The target was the sulfur carrier subunit of molybdopterin synthase from Alphaproteobacteria, a small protein involved in making the molybdenum cofactor. The site comprised a face of its β-sheet, the adjoining loops and helix, and the C-terminal tail.

Target sequence: MMKILYFAWLRTTIGCTEEEITLPDNVTCVKEVLNHLRSKGGVYEQALGEDKVIRVALNQDYVQDDAPVSNNDEFAIFPPVTGG

Starting antibody Fv: VH: QVQLVQSGAEVKKPGSSVKVSCKASGGTLRSSIVSWVRQAPGQGLEWMGWIITEEGYTNYAQKFQGRVIITADESSNTAYMELNSLKSEDTAVYYCAKADMADPDDTYDEDDEPDIIWGQGTMVTVSS VL: DIVLTQTPLSLPVSLGDQASISCRSSQSLVDSNGNTNLHWYLQKPGQSPKLLIYKVSNRASGVPDRFSGSGSGTDFTLKISRVEAEDLGVYFCSQEDGIFKFTFGAGTKLELK

Folding the sequences together gives this model.
């Protein structure tokens, strides 16, 4: 299972610090994980909407939207730092 | 304006530990990322790790994994870096640096100047 | 891991000279959004690093216009059009990833001949 971590205002908006998911077969990269989470609607769409700037670390390494993912990964979601 | 004030210089023996503090003055460490960076005499800067202060989530450089512990205490507005099993090559100036995470209501522009604040540095000398 | 290679390591100058410092990255620093998080710092003796140039070419607040940055991809340059005494010190190029992890070049010491 993938462990998902939420930080700062993402944590308070989503309402949890972490959760675990099993990746659907068609979810293979960072962008697709984000779209899967957004599809849950409600607070996920509010927090992770495509109008929001967010950063992803995969196993504590900063990654881009096209980075491959797998079950057992740690998927950490951050707001940007101010100015960067 | 927020300032980071670090603890004073220390002289340590090999095999011991040091804990350097980094206190925010005129602001808060809440919703911050605090990095620790060191500089051996006459050498360049080396990233050691960071903490996301509110959640206590840490990321350590592989070189220091197992020897470094980075913590934050929101009640004292202070971050800490502890380095264990000291060796002479750990003689360096240790800096903290912080950035704040953006508020969801802030207008974010990736071209804005980074708002990074550095502490004054703490000299740690390891000698036998 | 990204390696930043600065040249030269020492740059002796006379006041009023032009100065040019190179930084080369082991891999492209352009992210998927088109941003390049390559920065330049000046460290004077006994002081913490001070930001000069952020994201390749943008001058930080209070930095004189005699400082300029340029480059793309893997090759970056810092130029000083007329060196002043206050410009002496060690210059570092730096890469910061999107989650506040730093990589630094070894530094270039700008010093008087």
């Amino acid at each position: 299972m993938m462990k998902i971590l939420y930080f700062a205002w993402l944590r308070t908006t989503i309402g949890c610090t972490e959760e675990e998911i099993t990746l659907p077969d068609n979810v293979t990269c960072v962008k697709e994980v984000l779209n899967h989470l957004r599809s849950k609607g409600g607070v996920y769409e509010q927090a992770l909407g495509e109008d929001k700037v967010i950063r992803v670390a995969l196993n504590q390494d900063y990654v881009q939207d096209d980075a491959p993912v797998s079950n057992n990964d740690e998927f950490a979601i951050f707001p940007p730092v101010t100015g960067g | 304006q927020v300032q980071l004030v670090q603890s004073g210089a220390e002289v340590k023996k090999p095999g011991s530990s040091v804990k350097v503090s980094c206190k925010a003055s005129g602001g808060t460490l809440r919703s911050s990322i605090v990095s620790w960076v060191r500089q051996a005499p006459g050498q360049g800067l080396e990233w050691m790790g960071w903490i996301i202060t509110e959640e206590g989530y840490t990321n350590y450089a592989q070189k220091f994994q197992g020897r470094v512990i980075i913590t934050a205490d929101e009640s004292s507005n202070t971050a800490y870096m502890e380095l264990n099993s000291l060796k002479s090559e750990d003689t360096a100036v240790y800096y903290c640096a912080k950035a704040d995470m953006a508020d969801p209501d802030d207008t974010y522009d990736e071209d804005d100047e980074p708002d990074i604040i550095w502490g004054q540095g703490t000299m740690v000398t390891v000698s036998s | 891991d990204i390696v930043l290679t600065q040249t030269p390591l020492s740059l002796p100058v006379s006041l009023g000279d032009q100065a040019s410092i190179s930084c080369r990255s082991s891999q492209s620093l352009v992210d998927s959004n088109g941003n390049t998080n390559l920065h330049w710092y000046l460290q004077k003796p006994g002081q913490s690093p001070k930001l000069l140039i952020y994201k390749v070419s943008n001058r930080a607040s209070g930095v004189p216009d005699r400082f300029s940055g340029s480059g793309s991809g893997t090759d970056f340059t810092l130029k000083i059009s007329r060196v002043e005494a206050e410009d002496l010190g060690v210059y570092f190029c730096s890469q910061e990833d999107g989650i506040f992890k730093f990589t630094f070049g070894a530094g270039t010491k700008l010093e008087l001949k």

Residues were numbered sequentially along each chain, not by an antibody scheme. All structures and binding effects described here were computed, and however plausible, they remain predictions. Each mutant was made from the incumbent, the best design up to that point, and compared with it.

The first mutant changed light-chain V to L at position 30 and N to Y at position 33. V30 had no stable target contact, and N33 grazed target R55. Predicted binding was unchanged, and the starting design stayed. Y33 lay against R55 while L30 found no partner, and heavy-chain contacts lost at target F78 and Q60 may have offset any gain.

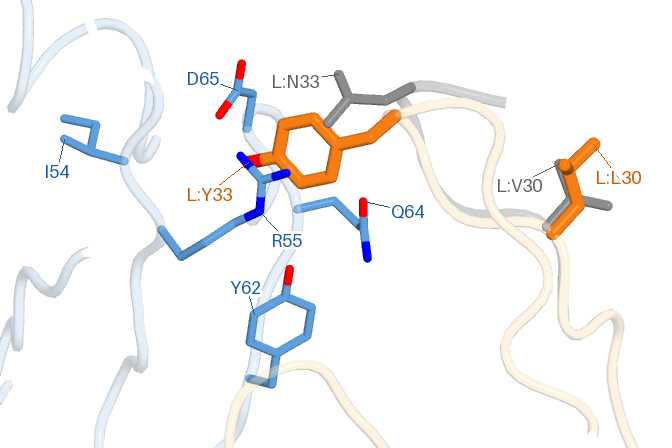
Light-chain N to Y at position 33 and V to L at position 30 near target R55 and Y62, with old side chains gray, new ones orange and target residues blue. Here and below, any dashes link polar atoms that lie close in one sampled model; the text follows the consensus of the predictions, so the two can differ.

Heavy-chain I to Y at position 52 came with Y to W at position 108. I52 had touched target F7 and F78, while Y108 met V53, P80 and G84 and hydrogen-bonded to R55. The mutant ranked far lower. Y52 left both phenylalanines for target A8, and W108 lost the hydrogen bond, suggesting that at least one larger side chain fitted badly.

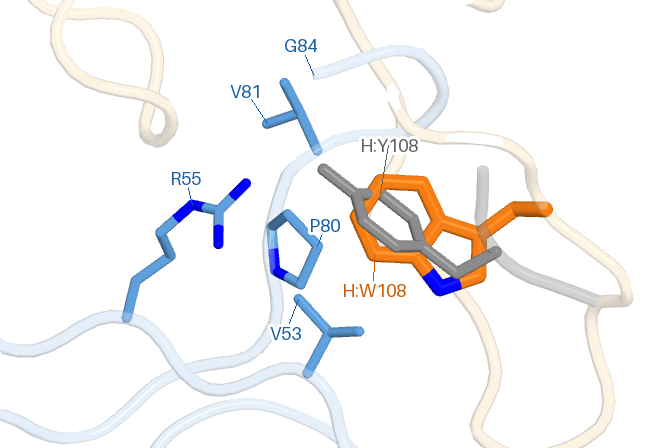
Heavy-chain Y to W at position 108, beside target V53, R55, P80 and G84.

The next edits were heavy-chain D to E at position 100, whose backbone bonded to target T82, and P to K at position 104, which rested on target W9. The mutant ranked level with the incumbent. Both interactions survived, plausibly because a backbone bond needs no particular side chain and lysine's aliphatic stem can lie against a ring.

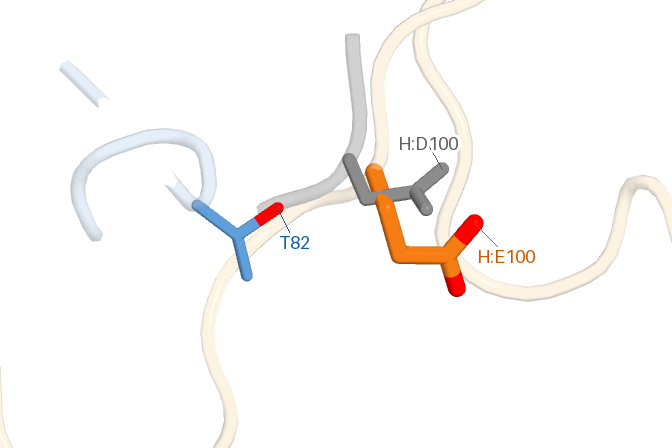
Heavy-chain D to E at position 100, beside target T82.

Heavy-chain Y to R at position 57 was paired with light-chain I to T at position 99. Y57 had covered target L5 and F7 and hydrogen-bonded to Q60 and E74, while I99 touched target Y62 and F78. Predicted binding was much weaker. The complex could not be modelled reliably, so new contacts were unknown, but both edits put polar groups against a largely hydrophobic surface.

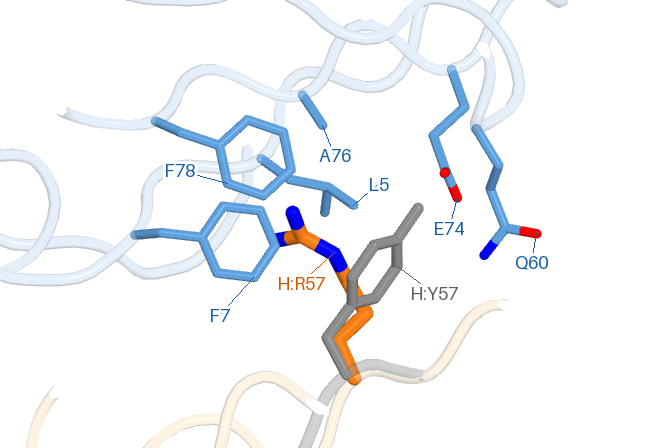
Heavy-chain Y to R at position 57, laid onto the earlier design's pose near target L5, F7, Q60 and E74.

Another mutant changed heavy-chain A to Q at position 99 and A to L at position 102. A99 had touched target V81, and the backbone of A102 bonded to target W9 and P80. Predicted binding was improved, and this mutant became the incumbent. Q99 stayed against V81, and L102 kept the backbone bonds while reaching target T82. Light-chain I99 and F100 also gained contacts. Fuller packing around the tail probably helped, though neither edit could be credited alone.

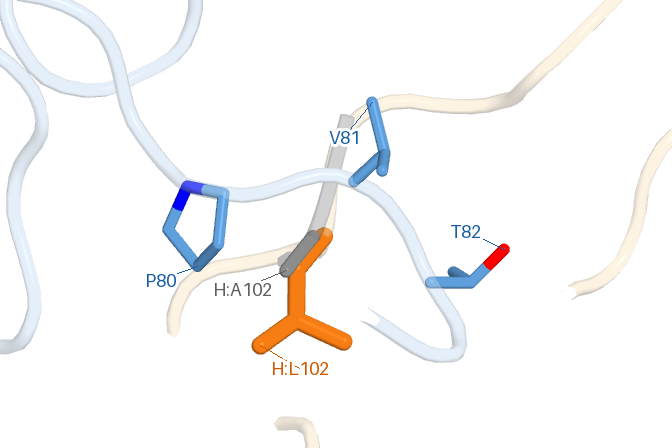
Heavy-chain A to L at position 102, beside target P80, V81 and T82.

Heavy-chain P to V at position 104, against target W9, was combined with Y to F at position 108, whose hydroxyl bonded to target R55. Predicted binding was about the same, and the edits were not kept. V104 still met W9, and F108 still met target V53, P80 and G84. The hydroxyl thus seemed dispensable, so its loss hardly explained the earlier mutant carrying W108.

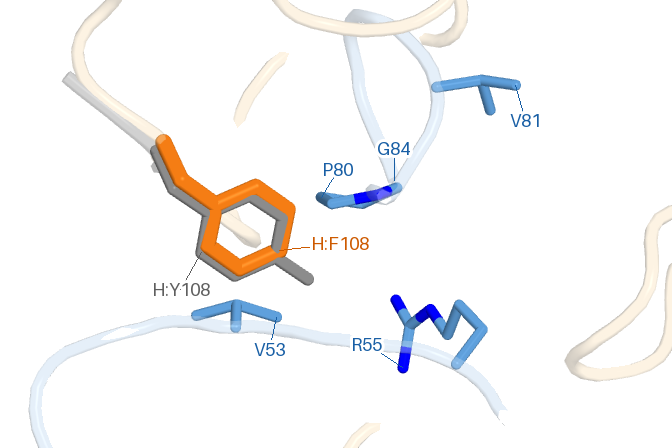
Heavy-chain Y to F at position 108, beside target V53, R55, P80 and G84.

Heavy-chain P to V at position 104, at target W9, recurred with light-chain I to L at position 99, which by then touched target A57, D61 and Y62. This mutant was a poorer predicted binder. L99 additionally reached target Q60 and F78, but heavy-chain W50 lost F78. Since V104 had been tolerated before, leucine's different branching was the likelier cause, despite its wider contacts.

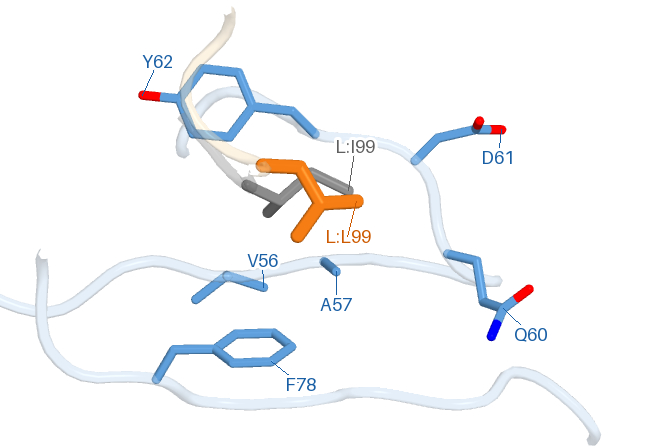
Light-chain I to L at position 99, among target A57, Q60, D61, Y62 and F78.

Heavy-chain D to T at position 100 accompanied light-chain I to R at position 99. D100 had supplied a backbone bond to target T82, and I99 had sat against target A57, D61 and Y62. Predicted binding was greatly reduced. T100 lost that bond, while R99 bonded to the backbone of target V56 and approached R55. Repulsion between the arginines and a loosened hold on the tail may both have contributed.

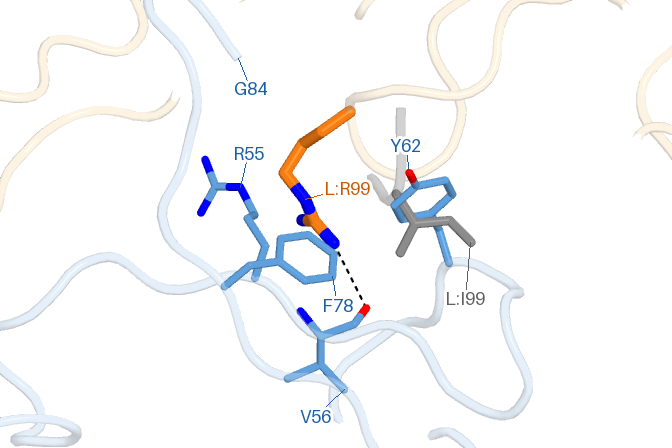
Light-chain I to R at position 99 near target R55 and V56, with the old binder laid onto the new pose.

Light-chain D to I at position 97 and F to H at position 100 replaced residues touching target Y62 and target F78 and V81, respectively. The mutant ranked lower. I97 retained Y62, but H100 only brushed F78 and lost V81. A smaller, more polar ring probably suited this hydrophobic patch less well.

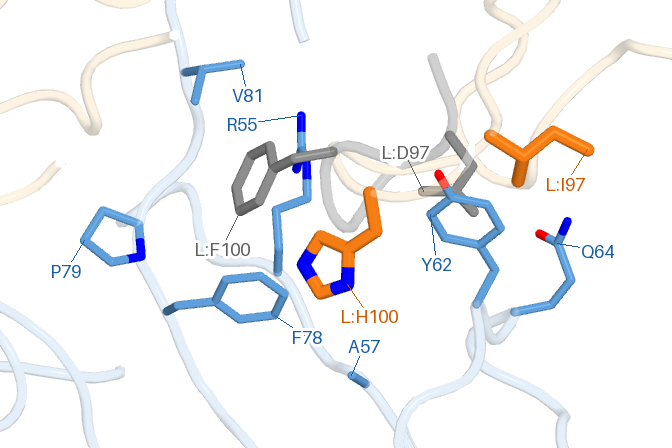
Light-chain F to H at position 100 and D to I at position 97, near target Y62, F78 and V81.

The following edits were heavy-chain E to P at position 55 and D to H at position 115. E55 had touched target F7, formed a salt bridge with R11 and bonded to the backbone of A8, whereas D115 scarcely reached target T82. Predicted binding was weaker. P55 met target F7 and T17 but could make neither polar interaction, a loss that the closer contact of H115 with T82 apparently did not repay.

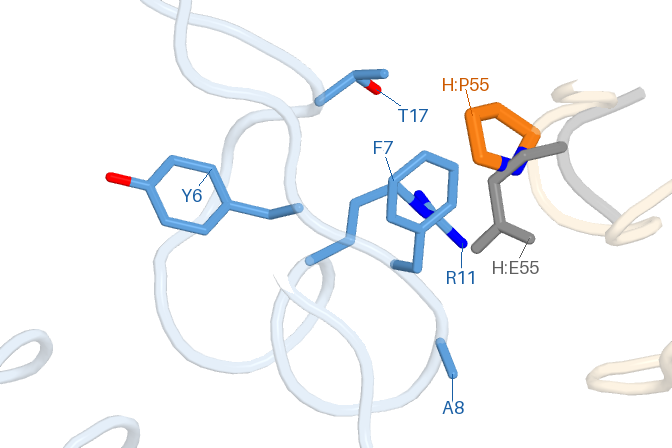
Heavy-chain E to P at position 55, near target F7, A8, R11 and T17.

Heavy-chain Y to F at position 57 was tried with L to Y at position 102. Y57 had hydrogen-bonded to target Q60 and E74, and L102 lay against target P80 and T82. The result was a far poorer predicted binder. F57 preserved the ring contacts but neither hydrogen bond, and Y102 kept its backbone bonds but lost T82. The missing hydroxyl was a likely cause, although the bulk of Y102 could also have mattered.

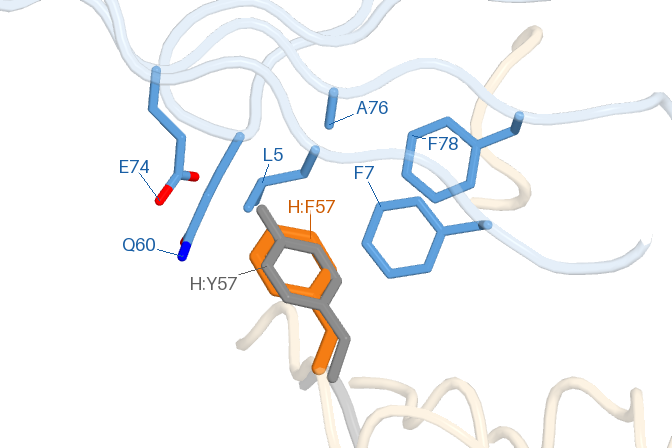
Heavy-chain Y to F at position 57, beside target L5, F7, Q60 and E74.

Heavy-chain Y to W at position 57 was joined by light-chain F to M at position 100. Besides bonding to target Q60 and E74, Y57 had shared target F78 with F100, which also touched target V81. This mutant ranked far below the incumbent. W57 reached target A76 but lost F78 and both hydrogen bonds, and M100 made no lasting contact. Hydrophobicity alone seemed insufficient to replace the original rings.

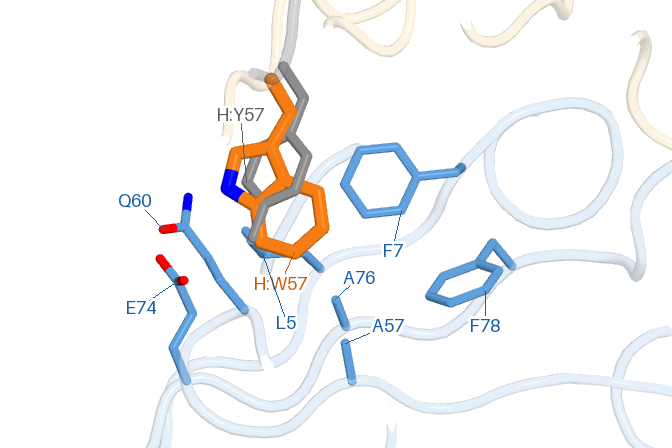
Heavy-chain Y to W at position 57, among target F7, Q60, E74, A76 and F78.

Heavy-chain D to L at position 100 and D to V at position 103 replaced a residue bonded through its backbone to target T82 and one that grazed target W9. Predicted binding was reduced. Both interactions persisted, so the local contacts offered no explanation, although heavy-chain E54 lost its salt bridge with target R11 elsewhere.

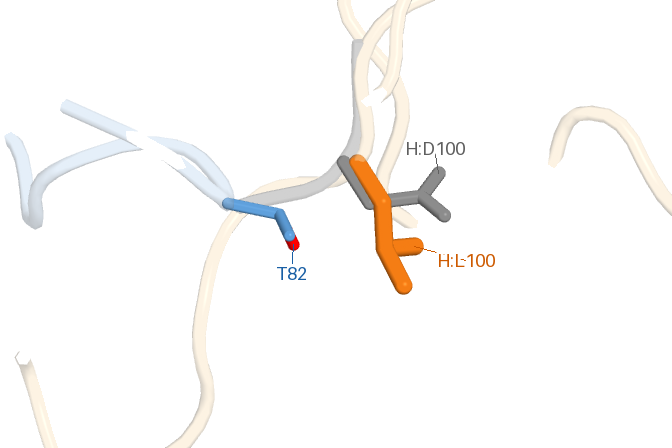
Heavy-chain D to L at position 100, beside target T82.

Light-chain N to Y at position 33 returned alongside G to P at position 98. N33 had only skimmed target V53 and R55, and G98 target R55 and Y62. Predicted binding was stronger, making this the new incumbent. Y33 lay against R55 and hydrogen-bonded to the backbone of target I54, P98 rested on Y62, and light-chain K101 gained a bond to the backbone of target Q60. Proline may have stiffened the loop while adding packing. Y33 had brought no gain in its earlier pairing, so P98 or the combination probably mattered, though the background had also changed.

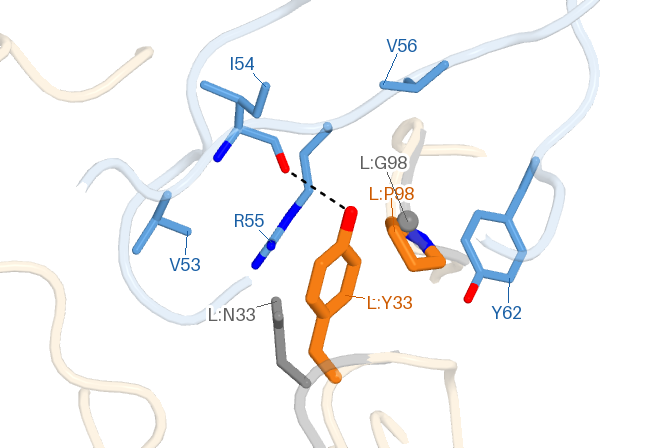
Light-chain N to Y at position 33 and G to P at position 98, near target I54, R55 and Y62.

Heavy-chain W to L at position 50, which touched target F78, was combined with light-chain I to H at position 99, which touched target A57, D61 and Y62. The mutant ranked lower. L50 no longer held the target, and H99 shifted toward F78 and bonded to the backbone of Q60, leaving D61 and Y62. Heavy-chain Y57 and M101 also lost F78, so disrupted packing around that ring was a plausible cause.

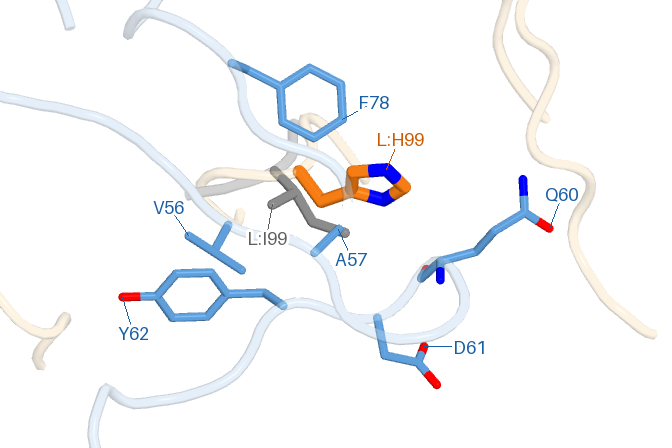
Light-chain I to H at position 99, among target A57, Q60, Y62 and F78.

In the light chain, E to L at position 96 came with I to V at position 99. E96 had brushed target V81, and I99 had bridged target A57, D61 and Y62. Predicted binding was much weaker. L96 made no stable contact, while V99 kept Y62 but exchanged A57 and D61 for R55 and F78. The shorter side chain may have let the interface shift, as light-chain Y33 also lost R55.

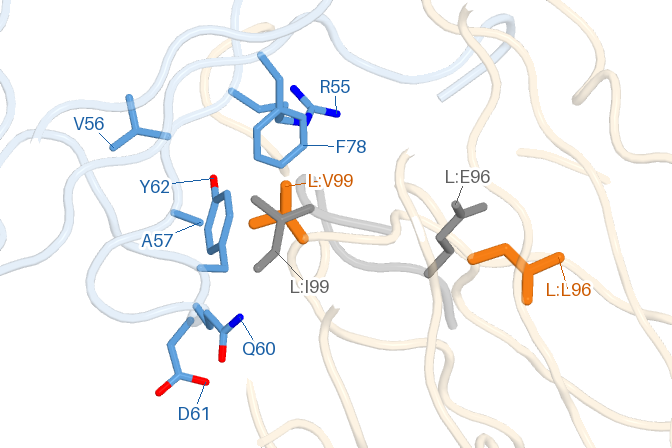
Light-chain I to V at position 99 and E to L at position 96, with target R55, A57, Y62 and F78.

Heavy-chain E to I at position 54 and E to D at position 55 altered neighbours that each formed a salt bridge with target R11. This was a poorer predicted binder. D55 retained the interactions of E55, whereas I54 lost its bridge and merely grazed target A8. The missing charge at position 54 was the simplest explanation.

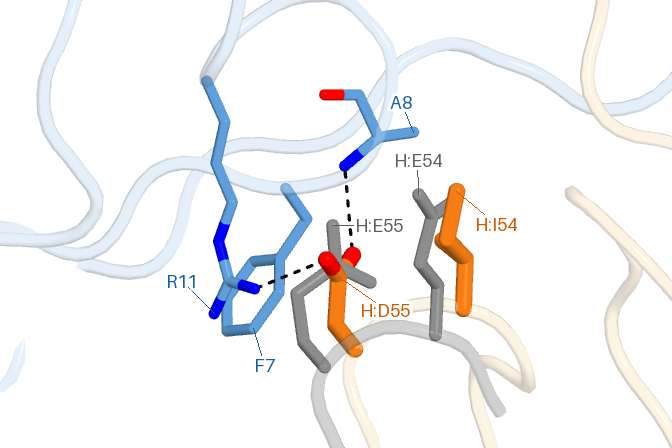
Heavy-chain E to D at position 55 and E to I at position 54, beside target F7, A8 and R11.

Light-chain I to V at position 99 was also paired with F to I at position 100. I99 had contacted target A57, D61 and Y62, and F100 target F78 and V81. Predicted binding was reduced. V99 touched only F78 and I100 lost hold of the target, suggesting that the smaller pair underfilled this surface.

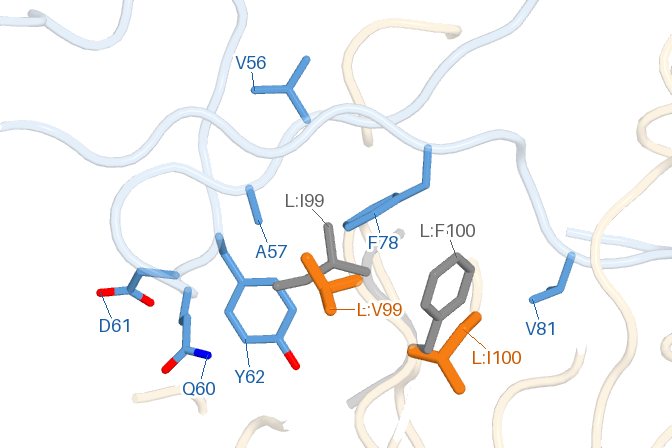
Light-chain I to V at position 99 and F to I at position 100, near target A57, Y62, F78 and V81.

The best design overall therefore carried heavy-chain Q99 and L102 with light-chain Y33 and P98. It ranked higher than the starting design, and its interface was predicted with confidence.

Final sequence: VH: QVQLVQSGAEVKKPGSSVKVSCKASGGTLRSSIVSWVRQAPGQGLEWMGWIITEEGYTNYAQKFQGRVIITADESSNTAYMELNSLKSEDTAVYYCAKQDMLDPDDTYDEDDEPDIIWGQGTMVTVSS VL: DIVLTQTPLSLPVSLGDQASISCRSSQSLVDSYGNTNLHWYLQKPGQSPKLLIYKVSNRASGVPDRFSGSGSGTDFTLKISRVEAEDLGVYFCSQEDPIFKFTFGAGTKLELK

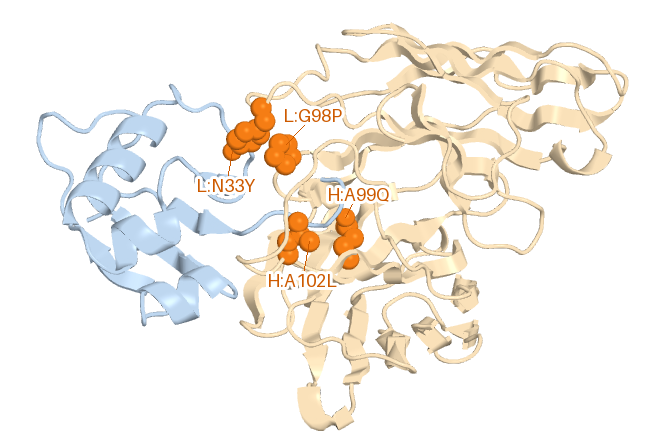
The final complex, with the target pale blue, the binder pale orange and side chains differing from the start as orange spheres.

With the caveat that edits always came in pairs, the predictions favored closely fitted hydrophobic cover over target F7 and F78, from heavy-chain W50, I52 and Y57 and light-chain F100. Heavy-chain position 57 appeared to need tyrosine, whose hydroxyl also reached target Q60 and E74. Light-chain position 99 preferred isoleucine against target A57, D61 and Y62, as every mutant replacing it ranked lower. Target R11 was best met by acidic residues at heavy-chain positions 54 and 55.

Along the target's tail, the predictions favored backbone hydrogen bonds from the third heavy-chain binding loop, with Q99 and L102 against target V81 and T82 and a tyrosine or phenylalanine at position 108. Heavy-chain position 104 was tolerant. Light-chain Y33 and P98 together suited target R55 and Y62. The changes to avoid were a positive charge crowding target R55, loss of an acid beside target R11, and bulkier, smaller or more polar replacements around target F7 and F78, even when they made new contacts.